# Mutating a minibinder against a clan AA aspartic protease

The starting design is a 64-residue minibinder that lays its first two helices against a helical patch and neighbouring loops of its target, a clan AA aspartic protease.

Target sequence: MGEVRVKARLTNAVDEELVRRGVLSADQVRTYDADALVDTGAVRTVLPPEVVARLGLATRGQQLAEYADGRTEAVDVTGPVVVELEGRSTLEDALILGDEVLIGQTVLEKLDLFVDCQRRRLVPNPAHPDQAVTKVKLAYTLRSRSPKSPVGRKTSSAMSSTKP

Starting design: PIIDLRPYGENKLEVLRAVLDYFISNDKEFSDYIIDEFKENPFDTFIDILESYVEEYDVYLRLR

Computed backbone of the complex, before any changes:
Amino acid sequence: MGEVRVKARLTNAVDEELVRRGVLSADQVRTYDADALVDTGAVRTVLPPEVVARLGLATRGQQLAEYADGRTEAVDVTGPVVVELEGRSTLEDALILGDEVLIGQTVLEKLDLFVDCQRRRLVPNPAHPDQAVTKVKLAYTLRSRSPKSPVGRKTSSAMSSTKP
Amino acid sequence: PIIDLRPYGENKLEVLRAVLDYFISNDKEFSDYIIDEFKENPFDTFIDILESYVEEYDVYLRLR
């Protein structure tokens, strides 16, 4: 069996929010359609620099990467990108390198998708075929719940003195 | 960090996009405020507002 590939749509997350807020129309949203390689051996999703440029994503920092030959280098990380595949979507940042879109294990887990190696495709988790499910430890969370920190006051005070 | 706005000139929307690329994941409430100010103000006023507010976050806008 060879590679596992999936049709994925990548969308600039800022543009999606701006559509929701009435600032952009849908045809102004920067997207990229990929025949992405699925790699369960990779944690992070990887985008080539040209894809990042088409999406208008900035760099948000760096992560040190170690390759199989022992070489290391700092790799840039994207701003927020929406990854949509198999009718499900999640928000990611991605490593900027390589020459094709690579979907990592974190996306598969967030979307509750399994690799069917025999059919070379992604399939829903058979326990939850209709929608993604994430398990949580509600009993422990409820017993140890803490109040949220108070909201910061810096910008709201300054903003209240600004006229429209 | 420095957000380089020189490529966008007086394109108010492109300036908004570039600034939100940083803030939308880091401070959603501030991002919402910036979007509201974008809607209500012409370019020069919007830039003044942005510069005044981002300094509080140790963010600097490169305009020229």
């Amino acid at each position: 069996m060879g590679e596992v590939r999936v049709k994925a749509r990548l969308t600039n997350a800022v543009d999606e929010e701006l559509v929701r807020r009435g600032v952009l129309s849908a045809d102004q949203v920067r997207t990229y359609d990929a025949d992405a390689l699925v790699d369960t051996g990779a944690v992070r999703t990887v985008l080539p620099p040209e894809v990042v440029a088409r999406l208008g994503l900035a760099t948000r920092g760096q992560q040190l990467a170690e390759y199989a030959d022992g070489r290391t280098e700092a790799v840039d990380v994207t701003g927020p990108v929406v990854v949509e595949l198999e009718g499900r979507s999640t928000l990611e940042d991605a490593l900027i390198l390589g020459d094709e879109v690579l979907i990592g294990q974190t996306v598969l887990e967030k979307l509750d998708l399994f690799v069917d190696c025999q059919r070379r495709r992604l399939v829903p988790n058979p326990a939850h075929p209709d929608q993604a499910v994430t398990k949580v430890k509600l009993a422990y969370t409820l017993r140890s719940r803490s109040p949220k920190s108070p909201v910061g006051r810096k910008t709201s005070s300054a903003m209240s003195s600004t006229k429209p | 960090p420095i957000i380089d706005l020189r490529p966008y000139g007086e394109n108010k929307l492109e300036v908004l996009r570039a600034v939100l690329d940083y803030f939308i994941s880091n401070d959603k409430e501030f991002s919402d405020y910036i979007i509201d100010e974008f809607k209500e103000n012409p370019f020069d006023t919007f830039i003044d507002i942005l510069e005044s507010y981002v300094e509080e976050y140790d963010v600097y806008l490169r305009l020229r």

Nothing here is measured: all structures and effects on binding are computed predictions.

On binder helix 1, Leu16, Leu20 and Ile24 cover a patch around target Val14 and Leu18, while Arg17 pairs with target Asp15. Helix 2 forms salt bridges with target Glu17 and Arg21. Mutations always refer to the binder, and each variant is built on the running best, initially the starting design.

## Leu13Tyr and Tyr53Trp

Binder Leu13, in helix 1, rests against target Leu24; Tyr53, in helix 3, grazes target Thr162. The variant is predicted to bind far more weakly. It has no reliable pose, perhaps because the larger rings fit poorly.

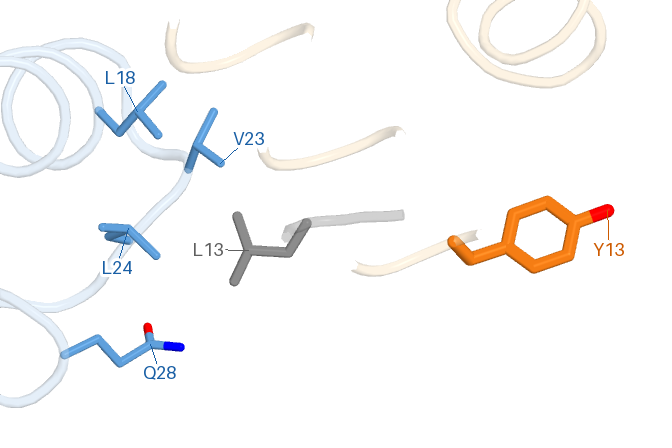
Leu13Tyr overlaid on the earlier pose, with the old side chain gray, the new orange, and target Leu18, Val23, Leu24 and Gln28 blue. In every panel, a dashed line is a polar contact in that particular model; the text follows the consensus of the predictions, so the two can differ.

## Glu40Pro and Glu56Ala

These glutamates, in helices 2 and 3, make no lasting target contact. Predicted affinity is much lower, and the binder's placement becomes uncertain. Lost contacts cannot explain this, though proline may distort helix 2.

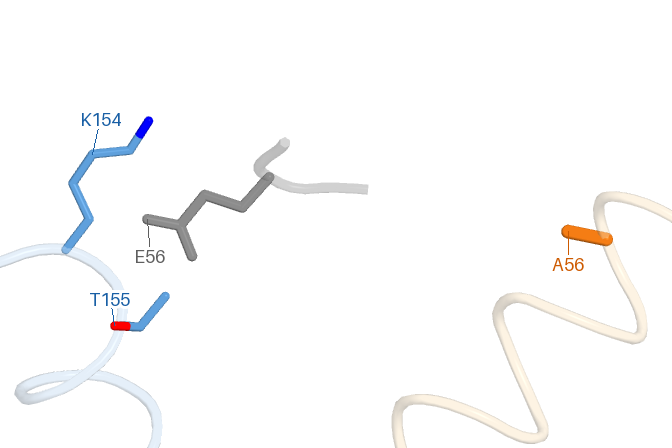
Glu56Ala overlaid on the earlier pose, with target Lys154 and Thr155.

## Leu20Ile and Ile24Tyr

In helix 1, Leu20 touches target Val14 and Leu18, and Ile24 touches target Val14 and Glu17. The pair is expected to reduce affinity sharply. No dependable pose emerges, suggesting that this patch is sensitive to side-chain branching or size.

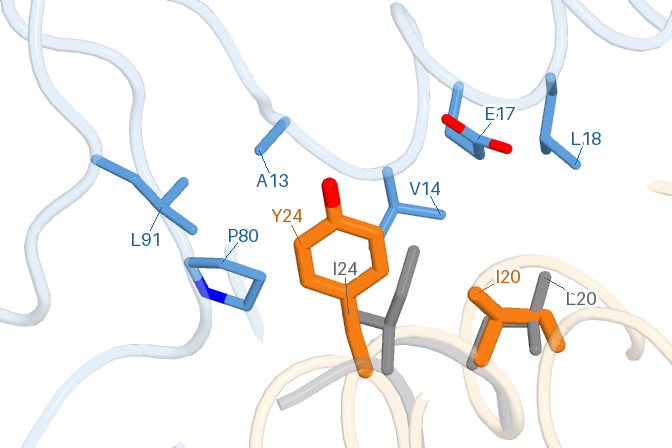
Leu20Ile and Ile24Tyr with target Val14, Glu17 and Leu18.

## Asp32Glu and Asp36Asn

Both helix 2 aspartates form salt bridges with target Arg21, and Asp32 also lies near target Glu17. Predicted affinity is far lower, with no clear binding geometry. Lengthening one acid and neutralizing the other may undo the pairing with arginine.

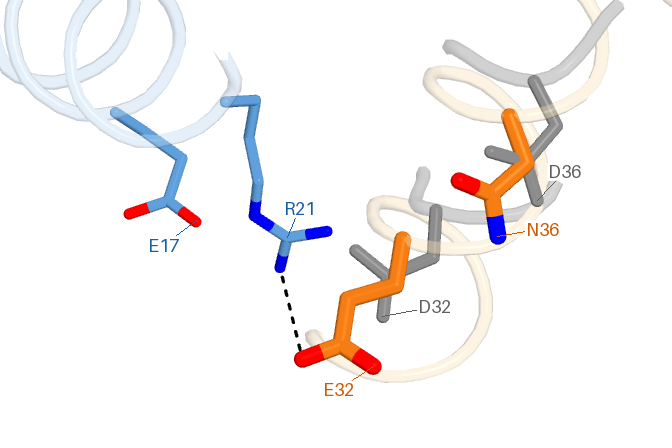
Asp32Glu and Asp36Asn with target Glu17 and Arg21.

## Glu29Leu and Tyr53Gly

Binder Glu29, in helix 2, has no regular target partner, and Tyr53 only brushes target Thr162. This variant is predicted to bind much more weakly and cannot be placed reliably. Flexible glycine or an exposed leucine could destabilize the fold.

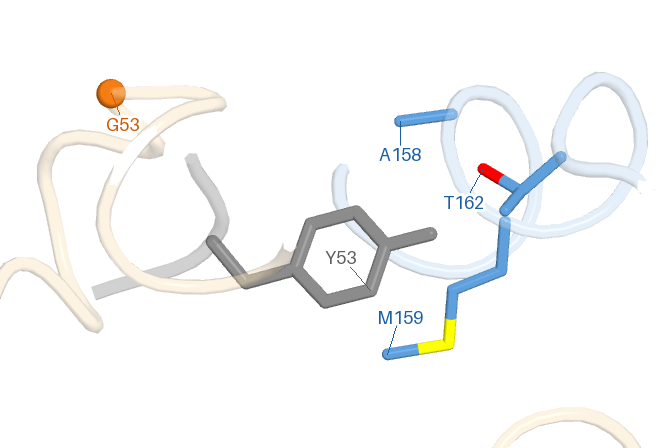
Tyr53Gly overlaid on the earlier pose, with target Ala158, Met159 and Thr162.

## Leu20Glu and Lys28Met

Binder Leu20 covers target Val14 and Leu18, while Lys28 in helix 2 pairs with target Glu17. The mutations are expected to reduce affinity greatly. The pose is unresolved, plausibly because a charge enters a nonpolar patch as a salt bridge is removed.

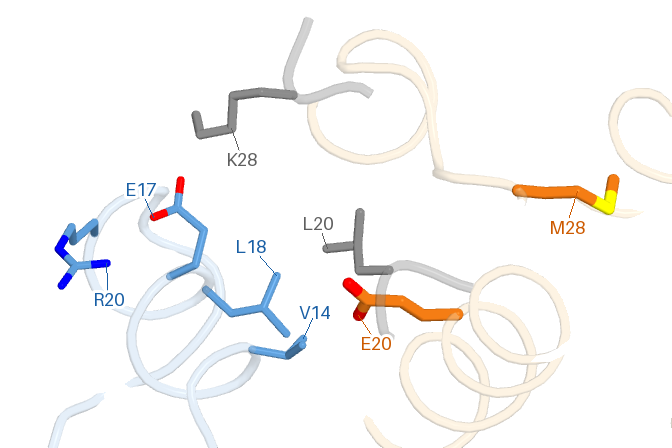
Leu20Glu and Lys28Met with target Val14, Glu17, Leu18 and Arg20.

## Asp21Phe and Tyr57Asn

Asp21, in helix 1, hydrogen-bonds to the backbone of target Ala58; Tyr57, in helix 3, lacks a stable target contact. Predicted affinity is much lower, and no convincing complex emerges. Phenylalanine cannot keep that hydrogen bond, and asparagine may weaken helix 3.

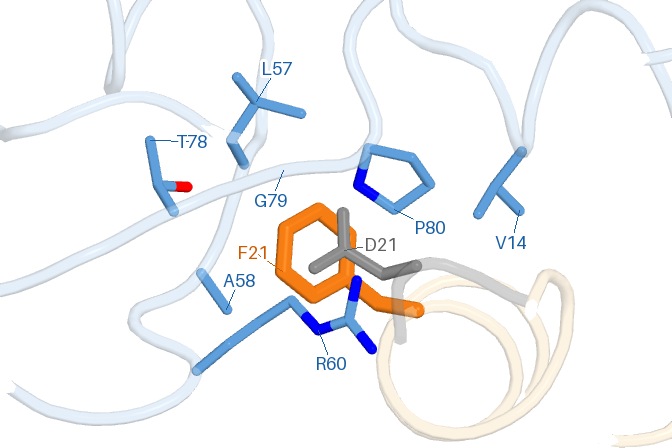
Asp21Phe with target Val14, Ala58, Arg60 and Pro80.

## Tyr22Trp and Tyr53Met

Binder Tyr22, in helix 1, skims target Arg60, as Tyr53 does target Thr162. The variant is predicted to bind more weakly. Trp22 remains marginal and Met53 finds no partner. The binder shifts and its Lys28 loses the salt bridge to target Glu17, a possible cost, although it also escapes target Arg20 and Arg21.

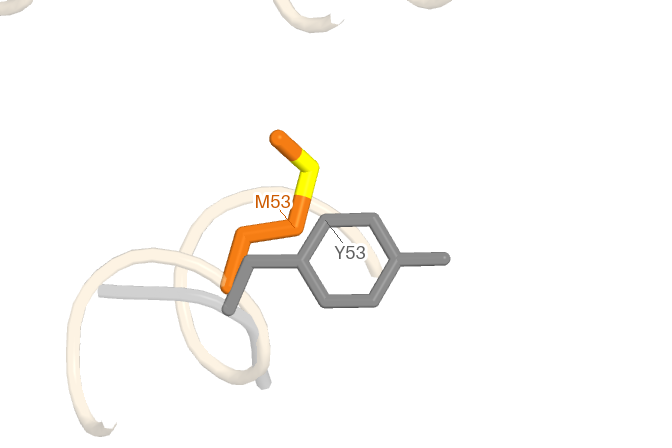
Tyr53Met, with the old binder overlaid on the new pose and no target residue close enough to draw.

## Asn26Arg and Tyr53Ser

Asn26, at the end of helix 1, hydrogen-bonds to target Arg60, while Tyr53 lightly touches target Thr162. Predicted affinity is higher, and this variant becomes the running best.

Binder Arg26 lies against target Arg60 despite their like charges, and Ser53 makes no lasting contact. Arginines can stack their flat ends, which may help, but neither mutation is tested alone. The pose also shifts, taking binder Lys28 away from both its partner, target Glu17, and the like-charged target Arg20.

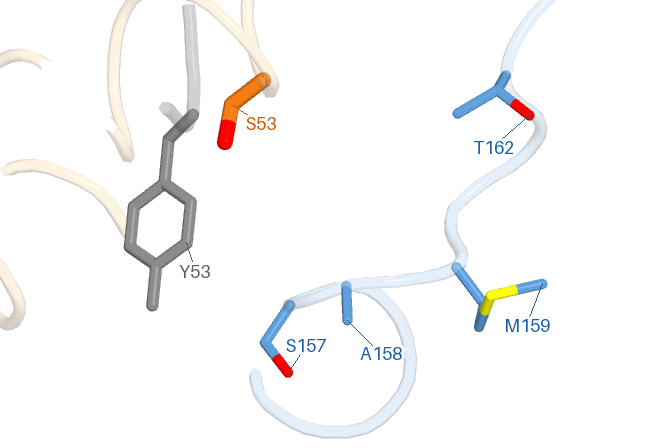
Tyr53Ser with target Ser157, Ala158, Met159 and Thr162.

## Glu56Ser and Asp58Glu

Neither Glu56 in helix 3 nor Asp58 in the following loop consistently touches the target. The pair is expected to reduce affinity steeply and leaves the pose uncertain. The contacts offer no explanation.

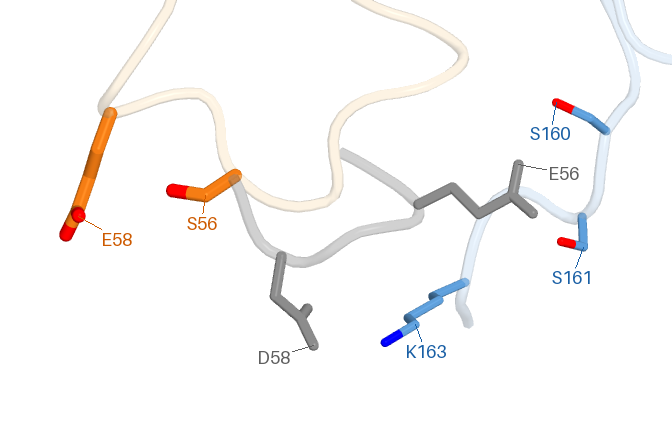
Glu56Ser and Asp58Glu overlaid on the earlier pose, with target Ser160, Ser161 and Lys163.

## Leu13Ala and Asp21Leu

Binder Leu13 meets target Leu24, and Asp21 bonds to the backbone of target Ala58. The variant is predicted to bind far more weakly, without a settled pose. Trimming a nonpolar contact while removing a hydrogen bond probably loosens helix 1.

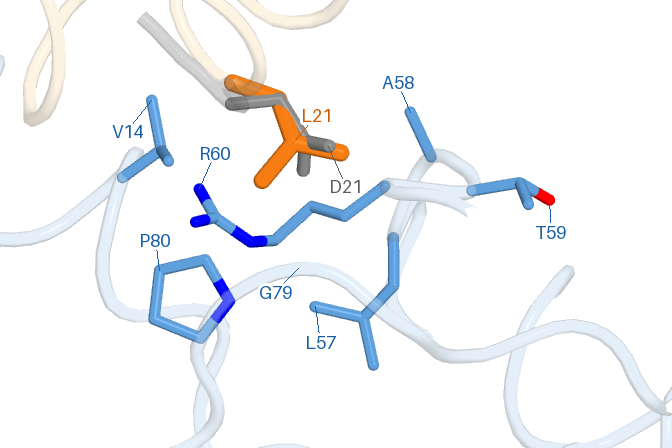
Asp21Leu with target Val14, Leu57, Ala58 and Arg60.

## Asp21Tyr and Ile24Val

Binder Asp21 holds the backbone of target Ala58, and Ile24 now touches target Val14, Glu17 and Pro80. Predicted affinity is much lower. Tyr21 spreads over target Asn12, Val14, Leu57, Ala58, Gly79 and Pro80 but lacks the hydrogen bond, while Val24 no longer reaches target Pro80. The broader packing apparently cannot repay these losses.

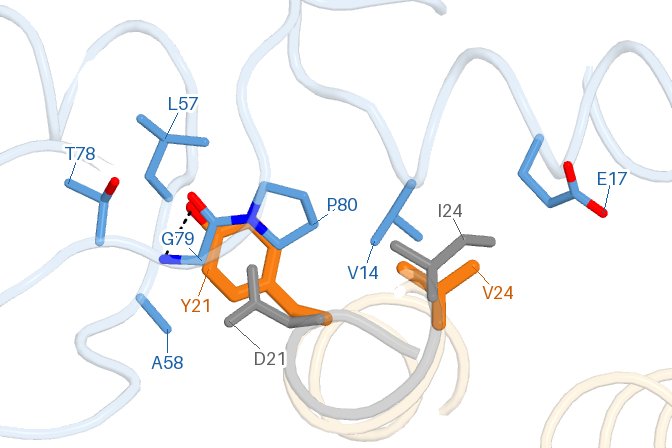
Asp21Tyr and Ile24Val with target Val14, Glu17, Ala58 and Pro80.

## Ile24Leu and Phe38Tyr

Binder Ile24 sits against target Val14, Glu17 and Pro80; Phe38, in helix 2, leans on target Val23. The mutations are expected to enhance affinity, and both join the running best.

Binder Leu24 keeps the old contacts and adds target Ala13, while Tyr38 stays on target Val23. Leucine branches farther from the backbone and suits helices better than isoleucine, so it may fit more snugly, though the tyrosine could also contribute.

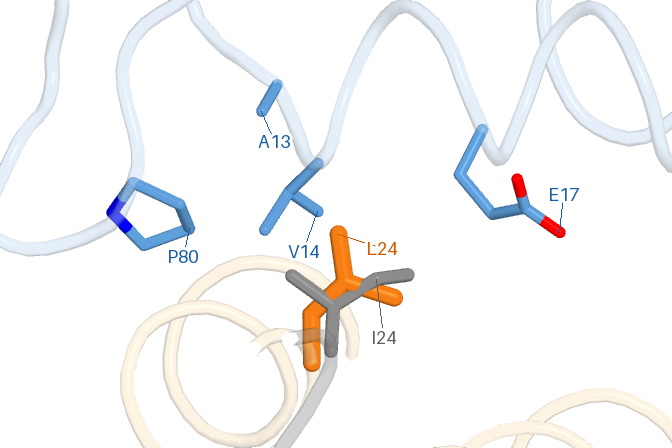
Ile24Leu with target Ala13, Val14, Glu17 and Pro80.

## Ala18Lys and Ser25Met

In helix 1, the backbone of Ala18 hydrogen-bonds to target Arg60, and Ser25 just reaches target Pro80. Predicted affinity is far lower, with no trustworthy placement. Lysine may repel the arginine, and methionine may crowd the interface.

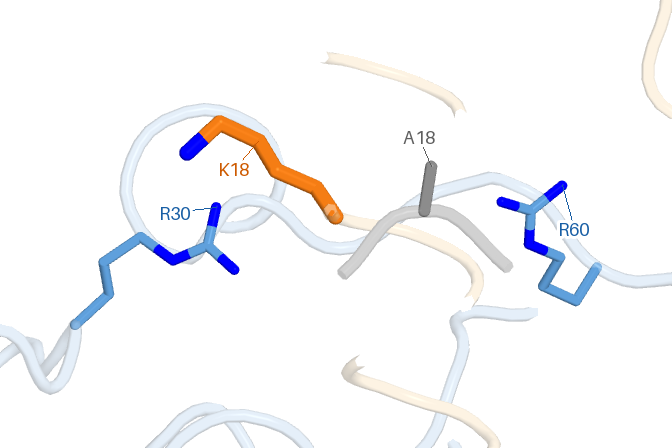
Ala18Lys overlaid on the earlier pose, with target Arg30 and Arg60.

## Ala18Lys and Lys39Leu

Binder Ala18 offers its backbone to target Arg60; Lys39, in helix 2, hydrogen-bonds to the backbone of target Arg21 and touches target Val23. The variant is predicted to bind much more weakly. In a shifted pose, Lys18 has no stable partner and Leu39 keeps only target Val23. The lost hydrogen bonds are a likely cause.

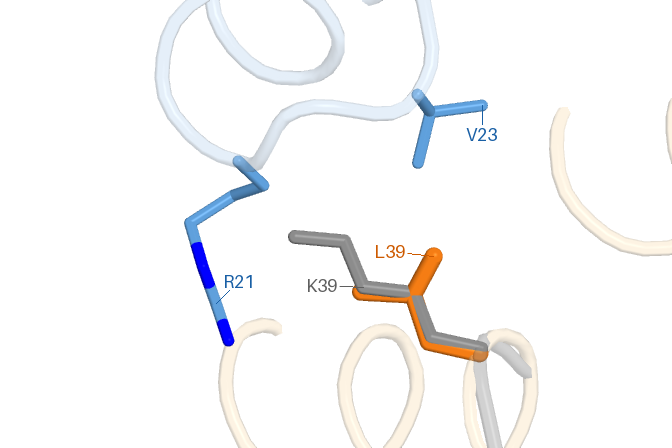
Lys39Leu with target Arg21 and Val23, the old binder overlaid on the new pose.

## Glu14Tyr and Tyr22Trp

On helix 1, Glu14 makes no persistent target contact, while Tyr22 now rests on target Arg60. The pair is expected to reduce affinity greatly, and the pose is poorly defined. Tryptophan may fit less well beside the arginine, consistent with the earlier Tyr22Trp variant.

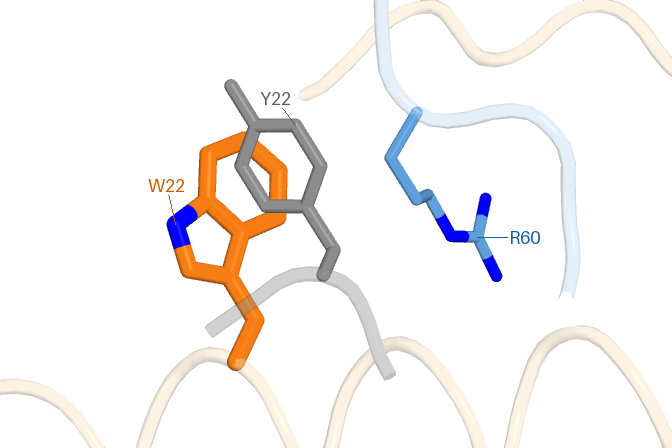
Tyr22Trp overlaid on the earlier pose, with target Arg60.

## Leu13Ala and Arg17Pro

Both helix 1 residues touch target Leu24. Binder Arg17 also pairs with target Asp15, lies against target Arg30 and bonds to the backbone of target Gln28. Predicted affinity is much lower, with no reliable pose. Proline cannot make arginine's polar contacts and probably disrupts the helix.

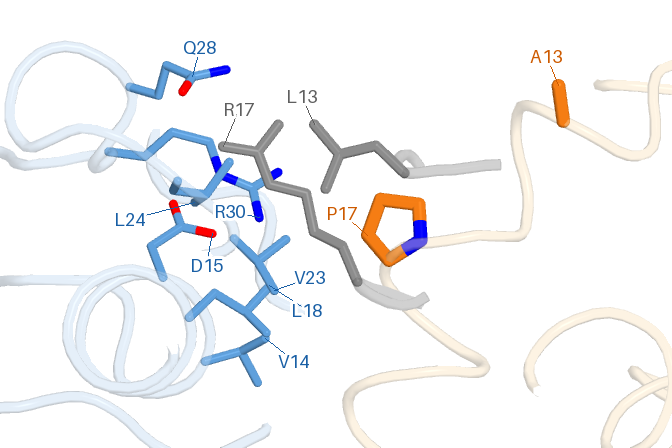
Leu13Ala and Arg17Pro overlaid on the earlier pose, with target Asp15, Leu24, Gln28 and Arg30.

## Asp21Phe and Ser25Ile

Binder Asp21 bonds to the backbone of target Ala58 and now forms a salt bridge with target Arg60; Ser25 grazes target Pro80. The variant is predicted to bind far more weakly. Phe21 contacts target Val14, Leu57, Ala58, Gly79 and Pro80, and Ile25 meets target Pro80. Again, packing seems a poor substitute for aspartate's polar bonds.

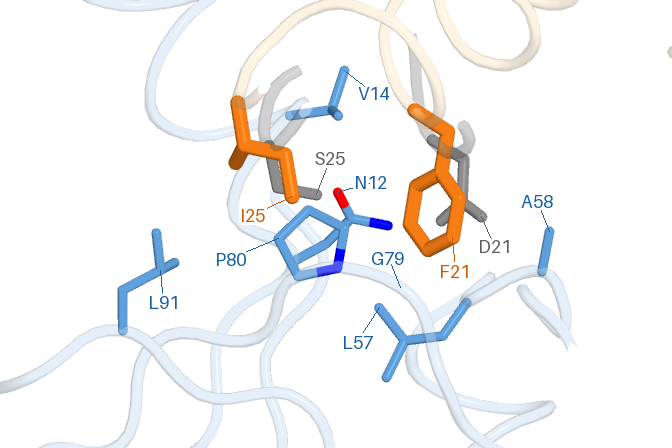
Asp21Phe and Ser25Ile with target Val14, Leu57, Ala58 and Pro80.

## What this target wants from a binder

The best design carries Ile24Leu, Asn26Arg, Phe38Tyr and Tyr53Ser. It has a confidently modelled interface and is predicted to bind far more tightly than the start.

Final design: PIIDLRPYGENKLEVLRAVLDYFLSRDKEFSDYIIDEYKENPFDTFIDILESSVEEYDVYLRLR

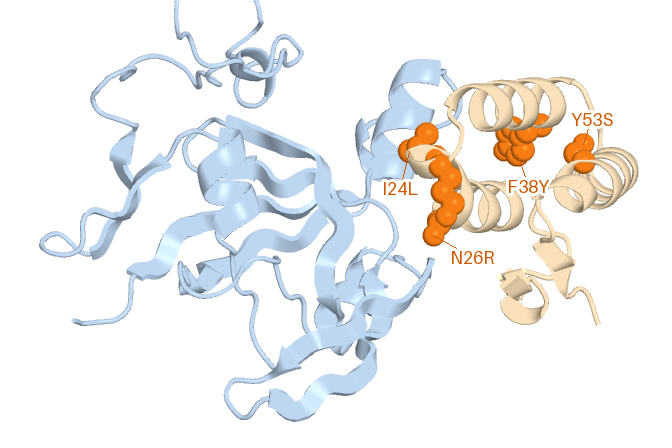
The final complex, with the target pale blue, the binder pale orange and the mutated side chains as orange spheres.

The predictions favor a nonpolar centre: leucines at binder positions 13, 16, 20 and 24, with Ile35 and an aromatic ring at 38, covering target Val14, Leu18, Val23 and Leu24.

Around it they favor specific polar partners. Binder Arg17 pairs with target Asp15, and Lys28 regains its bridge to target Glu17. Binder Asp32, Asp36 and Lys39 engage target Arg21. Binder Asp21 links target Ala58 and Arg60, and that arginine also meets binder Tyr22, the Ala18 backbone and, through its own backbone, binder Arg26.

Because mutations come in pairs, individual effects remain inferences. Still, the predictions argue against trading binder Asp21 for a bulky uncharged residue, replacing Leu13 or Leu20, or introducing lysine at 18, tryptophan at 22, or proline or glycine within a helix. Even positions without target contacts cannot be assumed free to change.